Target, a CULT domain-containing protein from a Limisphaerales bacterium: MATFWYQYSTPKPVPAPLARLSSPPQDETWLCSWCLNHVADEMDRFTISGADELTFVNPAGKRFKIITFKRAPGCAQRGAPTFKQTWFPGFAWTYSVCRRCGTQLGWKYLGHGEFYGLIKDRLVRGSLVWN

Starting binder, a nanobody (VHH), numbered sequentially along its chain: QVQLQESGGGLVQAGGSLRLSCAASGRTSSLKFIGWFRQAPGKEREFVTAIDLDFDTLNYADSVKGRFTISRDNAKNTAYLQMNSLKPEDTAVYYCAGLAVVRSSPSGVERYWGQGTQVTVSS

Folding the sequences together gives this model.
Amino acid sequence: MATFWYQYSTPKPVPAPLARLSSPPQDETWLCSWCLNHVADEMDRFTISGADELTFVNPAGKRFKIITFKRAPGCAQRGAPTFKQTWFPGFAWTYSVCRRCGTQLGWKYLGHGEFYGLIKDRLVRGSLVWN
Amino acid sequence: QVQLQESGGGLVQAGGSLRLSCAASGRTSSLKFIGWFRQAPGKEREFVTAIDLDFDTLNYADSVKGRFTISRDNAKNTAYLQMNSLKPEDTAVYYCAGLAVVRSSPSGVERYWGQGTQVTVSS
Repeated sequence: MATFWYQYSTPKPVPAPLARLSSPPQDETWLCSWCLNHVADEMDRFTISGADELTFVNPAGKRFKIITFKRAPGCAQRGAPTFKQTWFPGFAWTYSVCRRCGTQLGWKYLGHGEFYGLIKDRLVRGSLVWN
Repeated sequence: QVQLQESGGGLVQAGGSLRLSCAASGRTSSLKFIGWFRQAPGKEREFVTAIDLDFDTLNYADSVKGRFTISRDNAKNTAYLQMNSLKPEDTAVYYCAGLAVVRSSPSGVERYWGQGTQVTVSS
């Protein structure tokens, strides 16, 4: 329970979509910030409610900046899907971890479709690492 | 900034044990991970283990599971790597590593490395 990341049902206000105009290029890669495993690609990135990122707070008061991807092939899932305190009504979720190092990167959401909500400060852009 | 100081490396026979230490100083409250990587001659640096400081979970590479144990003394800001049942293939330079979120950096994160300590396992 204490290590299980419960989500609040009350979403935070969405930041203005154009406050950060500089989106990564479509061929950008996203890596696990710890082990640099390739996790997802910018071409699979999408926005919810016009926002580049969403902010949520869990029951322990921890704040998460989430970015969303249609696919995250570098992730593996842990746990059975649950609707318990989901941040996205209509979607069950599982933990998503890095396939290489096991670090939790976020959650996979399953409903009338599927997507990944990944913790932004646990990812790093490949172009910024390989310089 | 975070500074990492390693100690505890050395020469040990196969089957033996060794304990590495990594003392962290500076802005240690900004760390999200602390752990170990290793690099054998002619090979790429590889993940060994980490403590996730946000979730208090431990992760290990498959090659070391059951033999290595990472732990932390919060009062001393020190991580420890207990290495048991050592094998010649564990021979490498072991690097303590830390990761912090740093908003002013271009990548948004900063990785910090210790100086490395040699571990040599003889057969």

The site lies mostly on target loops, around W34, C101–Q104 and R122, with K62, F64 and K65 on strands. The starting binder surrounds W34 with F33, F37, F47, A50, A97 and L99, while its CDR2 meets R122. All structures and outcomes here are computed, not measured.

## D52E/S107W

Binder D52 in CDR2 forms a salt bridge with target R122, and S107 in CDR3 rests on target L128. What does D52E/S107W do?

It is expected to reduce affinity sharply, and the starting sequence remains the working design. The variant has no reliable modelled pose. Both side chains grow, and either could be responsible.

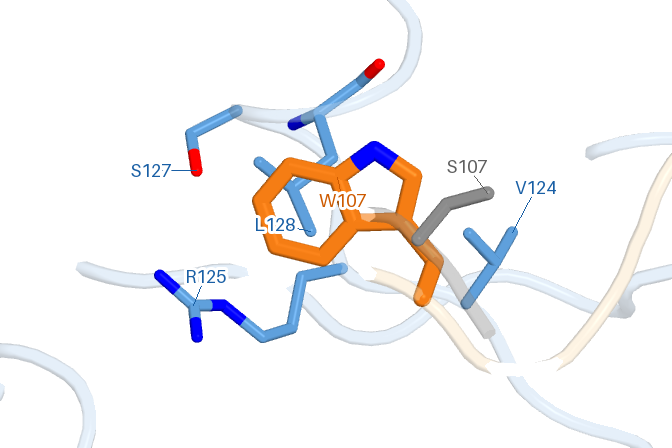
S107W on the earlier pose near target V124, R125 and L128, with the old side chain gray, the new one orange and target residues blue. Dashes in these pictures mark polar contacts in a single prediction; the text counts only contacts that most of the models share.

## L53F

Does L53F matter at a CDR2 position that makes no consistent target contact?

Predicted affinity is essentially unchanged, so the mutation is set aside. The new ring only grazes target K62, probably too lightly to contribute.

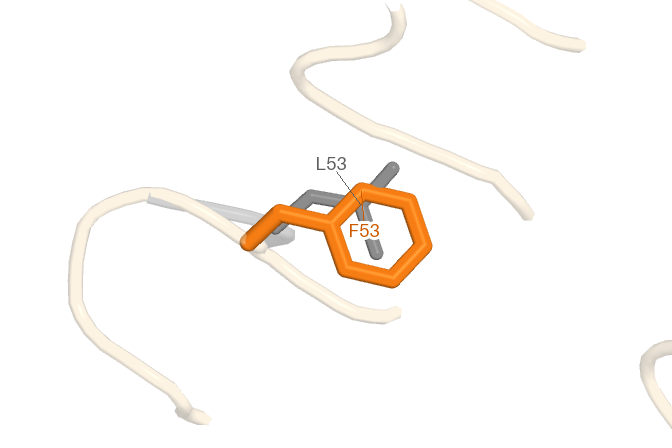
L53F, with no target residue close enough to draw.

## E110V

Binder E110 in CDR3 also lacks a steady contact. How does E110V fare?

The mutation is computed to be favorable and joins the working design. Valine just brushes target W130. So light a contact explains little, though an uncharged side chain may suit that aromatic neighbor better.

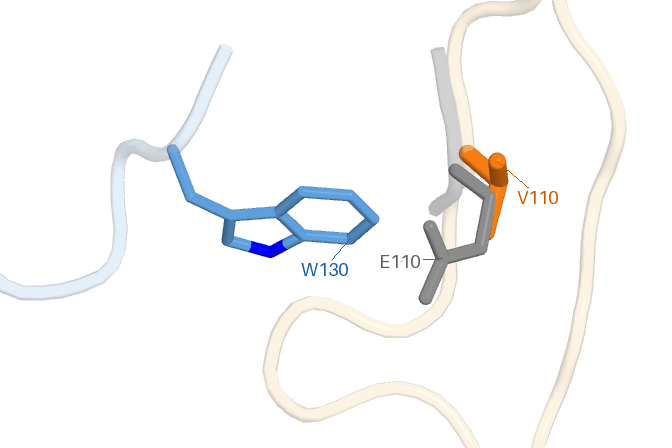
E110V beside target W130.

## N59S/P106Y

In CDR2, N59 lies against target G102, while CDR3's P106 skims target L128. What follows from N59S/P106Y?

A large reduction in affinity is expected, and both mutations are dropped. The binder shifts, with S59 keeping the G102 contact and hydrogen bonding to the target's C101 backbone, and Y106 packing and hydrogen bonding with target S22. These new bonds may come at the expense of the overall fit.

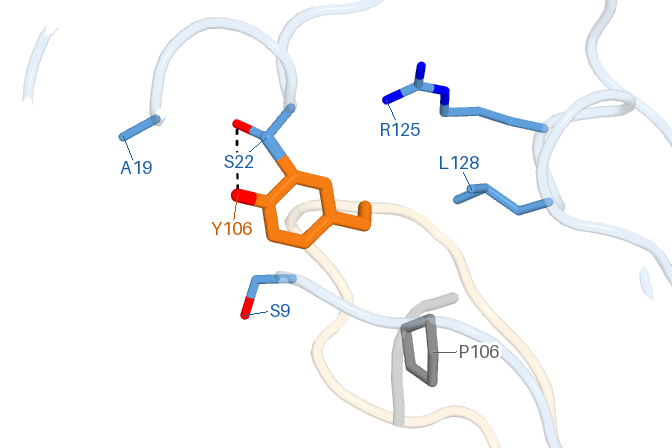
P106Y, with the old binder laid onto the new pose, near target S22, R125 and L128.

## L99F

CDR3's L99 presses against target S33 and W34. What happens with L99F?

This variant is computed to be strongly unfavorable, so leucine stays. No dependable pose emerges. Phenylalanine is hydrophobic too, but its broad, rigid ring probably fits poorly in the crowded space around W34.

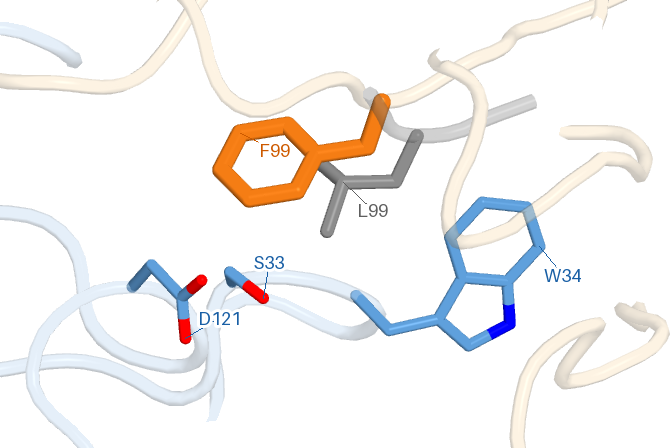
L99F with target S33, W34 and D121.

## D52E

What does D52E do by itself to the binder aspartate that pairs with target R122?

It is expected to reduce affinity greatly and is discarded. The pose again becomes uncertain, so this mutation alone could account for the D52E/S107W result. The charge is preserved, which suggests that one extra methylene misplaces the carboxylate or crowds its neighbors.

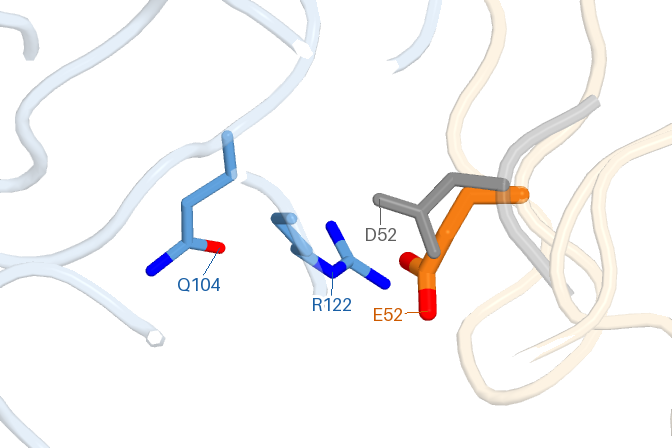
D52E on the earlier pose, with target Q104 and R122.

## F55L

The ring of CDR2's F55 sits against target F64, Q104, I119 and R122. How does F55L compare?

It is computed to be highly unfavorable, and F55 is retained. Leucine leaves all four partners for target W5. Binder D54 also meets W5, D52 hydrogen bonds to target T103, and K32 comes near the like-charged target K62. The larger, flat ring probably anchors CDR2 in a way leucine cannot.

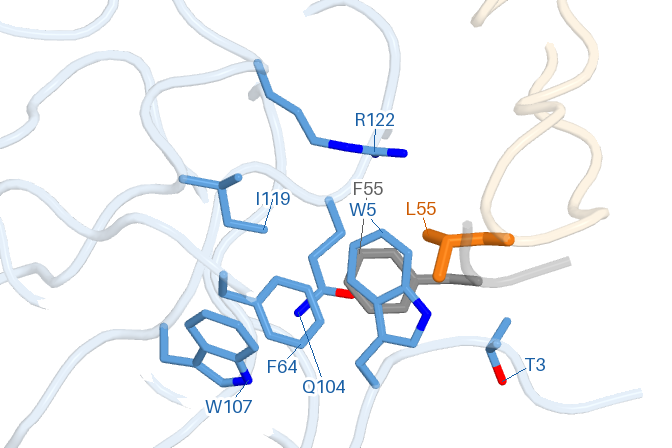
F55L among target W5, F64, Q104, I119 and R122.

## K32R

K32 in CDR1 makes only glancing contact with target D121. What is the effect of K32R?

Affinity is expected to be greatly reduced, so lysine stays. Arginine keeps the charge but finds no steady partner. The loss of so faint a contact does not explain the size of the effect.

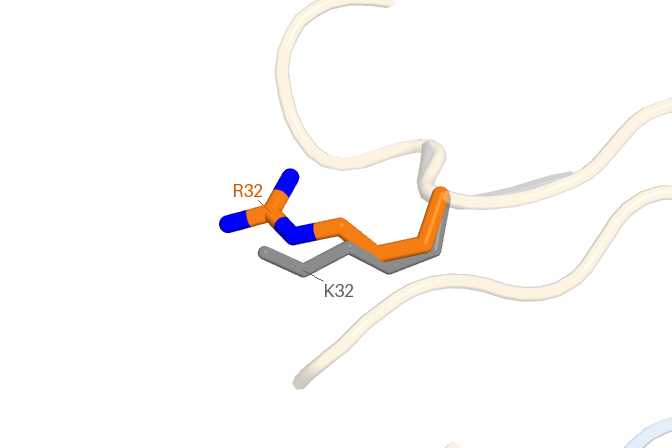
K32R, with the old binder laid onto the new pose and no target residue close enough to draw.

## L53F/R103E

Binder L53 now grazes target K62. CDR3's R103 has no steady contact, although it sat near target K65 in the starting complex. What comes of L53F/R103E?

The pair is expected to enhance affinity, and both mutations enter the working design. E103 forms a salt bridge with K65, while F53 has no regular partner. Binder R111 gains packing on target W34 and a hydrogen bond to the S33 backbone. Since L53F alone was neutral earlier, the charge reversal beside a lysine is the likelier cause.

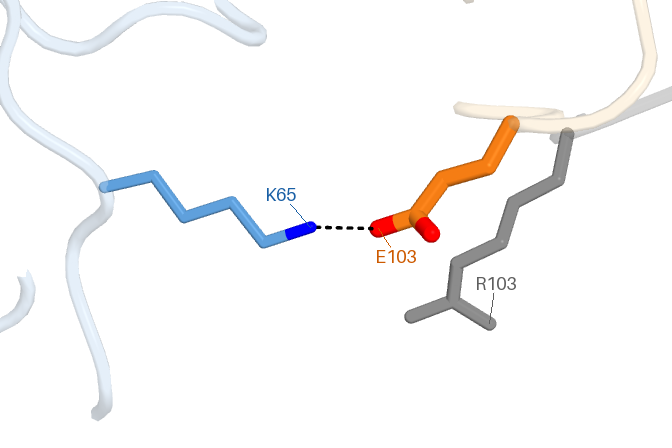
R103E beside target K65.

## I34L

The binder's I34, in CDR1, lightly touches the target's W34. Does I34L make a difference?

It is computed to be about neutral and is not adopted. Leucine makes the same marginal contact, though binder R111 no longer packs on W34. Either of these similarly sized hydrophobic residues seems to serve.

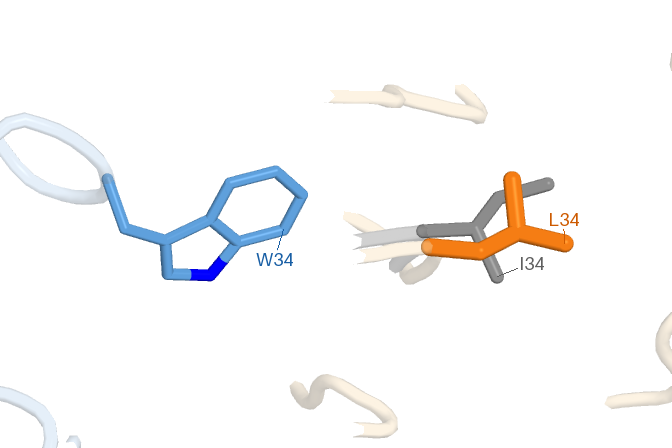
Binder I34L beside target W34.

## S105Y

S105 in CDR3 has no lasting contact with the target. Where does S105Y lead?

The variant is computed to be very unfavorable and is left behind. It has no trustworthy pose, and no lost serine contact explains why. A bulky ring might alter the loop's shape or obstruct its approach.

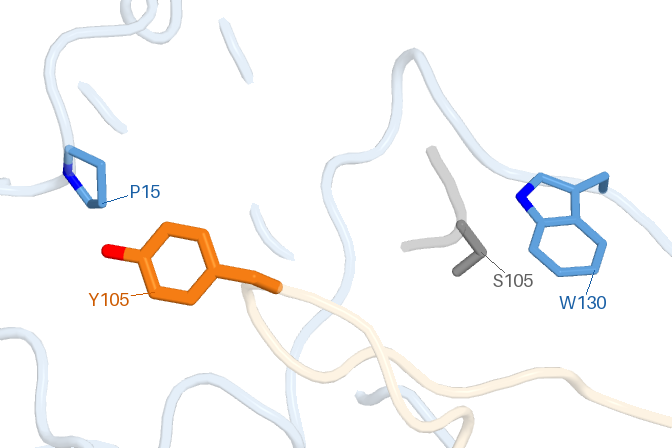
S105Y on the earlier pose, near target P15 and W130.

## N59F/E103G

Binder N59 brushes target C101, G102 and T103, and binder E103 pairs with target K65. How does N59F/E103G turn out?

It is expected to reduce affinity substantially, and neither mutation is kept. F59 packs on target W34, G102 and T103, but the K65 salt bridge disappears, and binder R111 loses its S33 hydrogen bond and W34 packing. The ring may crowd W34, or glycine may loosen CDR3; the variant cannot separate the two.

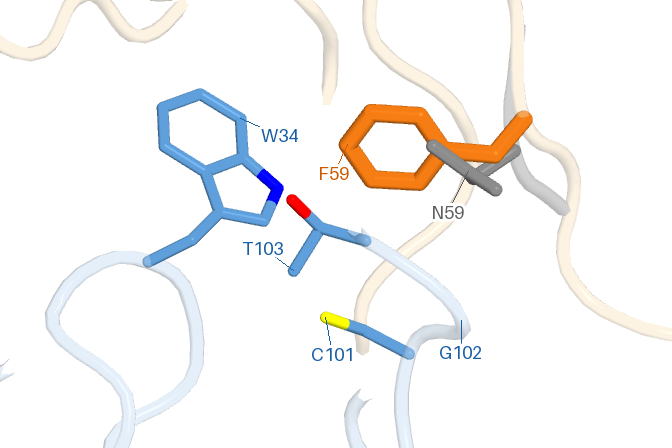
N59F with target W34, C101, G102 and T103.

## E103S

What happens when E103S alone replaces the binder glutamate that pairs with target K65?

Expected affinity hardly changes, and the working design keeps E103. Serine makes no steady contact, and binder R111 loses its packing on target W34. The salt bridge thus looks dispensable, and the earlier gain may owe more to removing arginine from near K65.

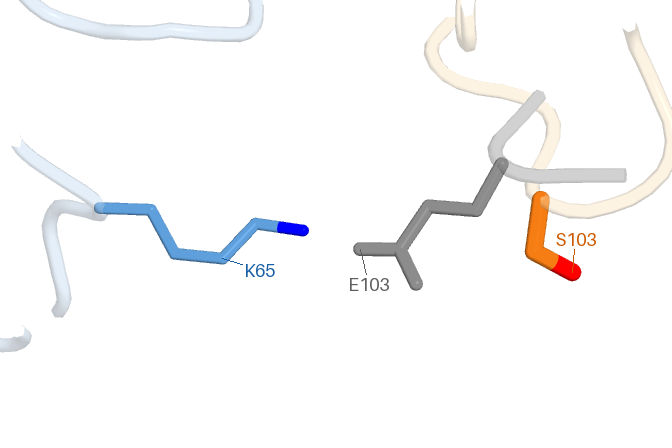
E103S beside target K65.

## S107F

CDR3's S107 sits at the edge of target V124 and L128. What does S107F bring?

The mutation is computed to be unfavorable, so serine stays. The ring packs on L128, but binder F37 loses target C35 and binder R111 loses target L36. Added bulk here may ease the binder away from the central loop.

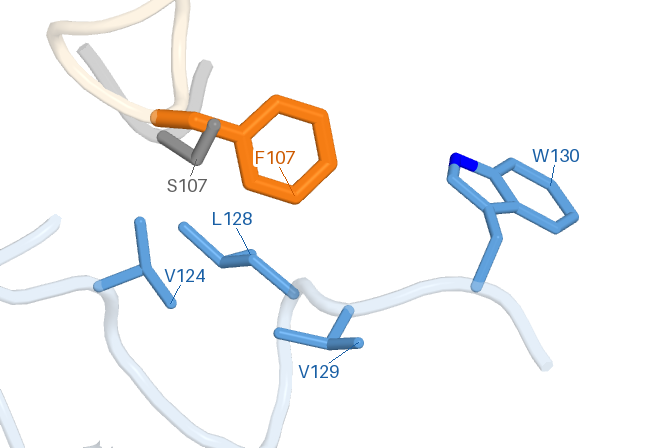
S107F near target V124, L128 and W130.

## D54G/V110I

Binder D54 makes a second salt bridge to target R122, while V110 currently has no steady contact. What is the result of D54G/V110I?

Affinity is expected to be much reduced, and the pair is dropped. No convincing pose is found. Losing the carboxylate and making CDR2 more flexible seems a likelier cause than the modest change at 110, but neither mutation is tested alone.

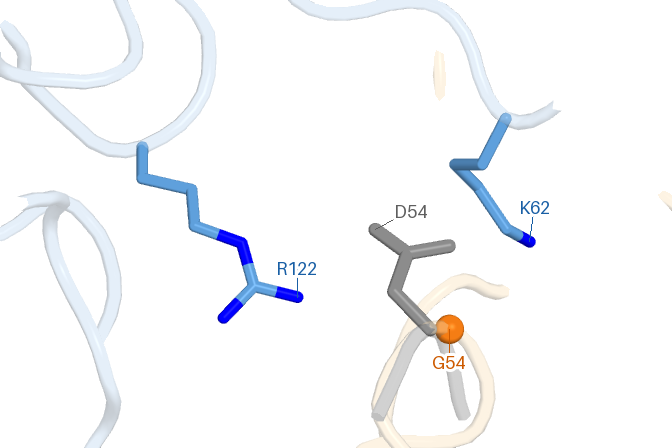
D54G on the earlier pose, with target K62 and R122.

## N59R/V110Y

With binder N59 skimming target C101–T103 and V110 lacking a regular partner, what does N59R/V110Y do?

Its computed effect is roughly neutral, and the working design stands. R59 packs on target G102 and T103 and hydrogen bonds to T103 and the C101 backbone. Binder Y110 and L99 meet target W130, P106 rests on target L128, and K32 pairs with target D121. However, binder V101 leaves D121 and R111 loses its bond to target S33, so gains and losses may cancel.

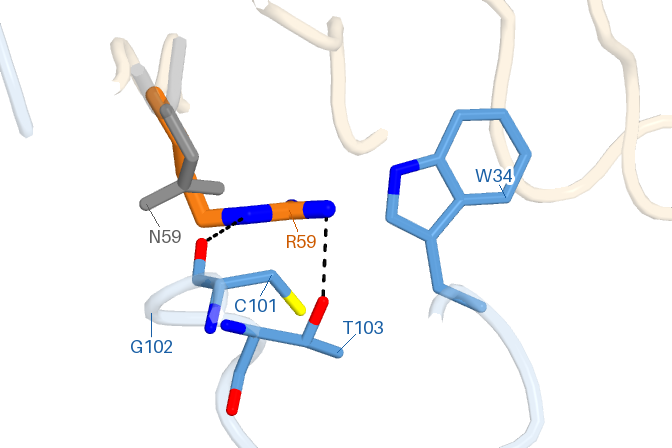
N59R with target W34, C101, G102 and T103.

## I34T/G98N

The binder's I34 in CDR1 and G98 in CDR3 both just reach the target's W34. How does I34T/G98N fare?

The combination is computed to be strongly unfavorable and is not carried forward. Its pose cannot be placed reliably. Threonine may weaken the nanobody's hydrophobic core, or asparagine may not fit where glycine does.

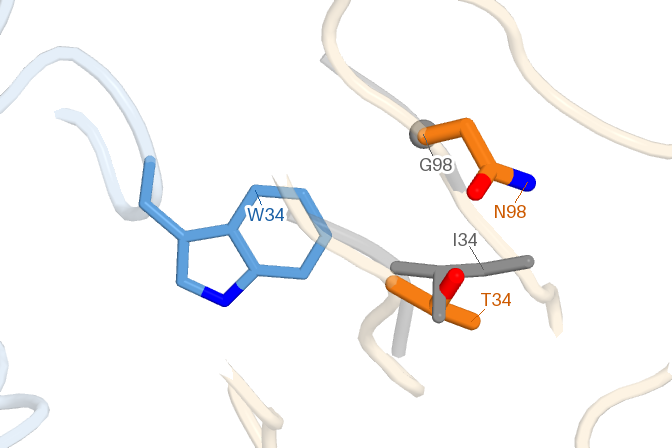
Binder I34T/G98N on the earlier pose, beside target W34.

## What the target asks of a binder

The best design overall carries L53F/R103E/E110V. It is expected to bind more tightly than the starting nanobody, with moderate confidence in the modelled interface.

Its sequence: QVQLQESGGGLVQAGGSLRLSCAASGRTSSLKFIGWFRQAPGKEREFVTAIDFDFDTLNYADSVKGRFTISRDNAKNTAYLQMNSLKPEDTAVYYCAGLAVVESSPSGVVRYWGQGTQVTVSS

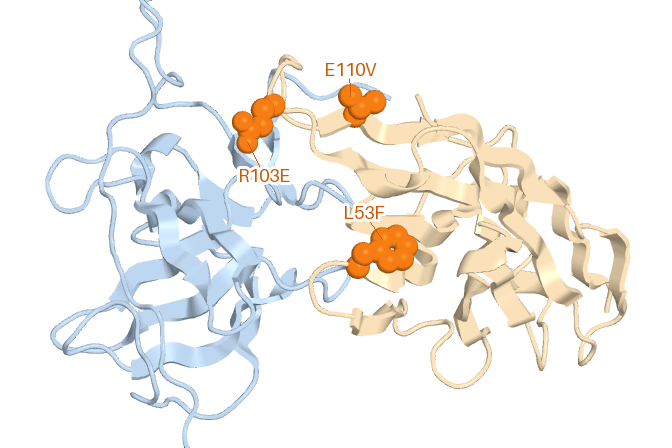
The final complex, with the target pale blue, the binder pale orange and side chains that differ from the start as orange spheres.

The predictions favor a close hydrophobic enclosure for target W34, built from binder F33, F37, F47, A50, A97 and L99, with leucine preferred to phenylalanine at 99. Binder R111 adds hydrogen bonds to the target's S33 and W34 backbone. Around target R122, they favor a short acidic side chain at binder 52, an aromatic ring at 55 and probably the aspartate at 54.

At the periphery, glutamate or serine at binder 103 appears to suit target K65, and valine is preferred to glutamate at 110. Positions 34 and 53 tolerate the hydrophobic swaps tried. The predictions discourage bulky rings at 105 and 107, arginine at 32 and probably a positive charge facing K65. Even conservative mutations can be costly here, and added contacts offer little predicted benefit when existing ones give way.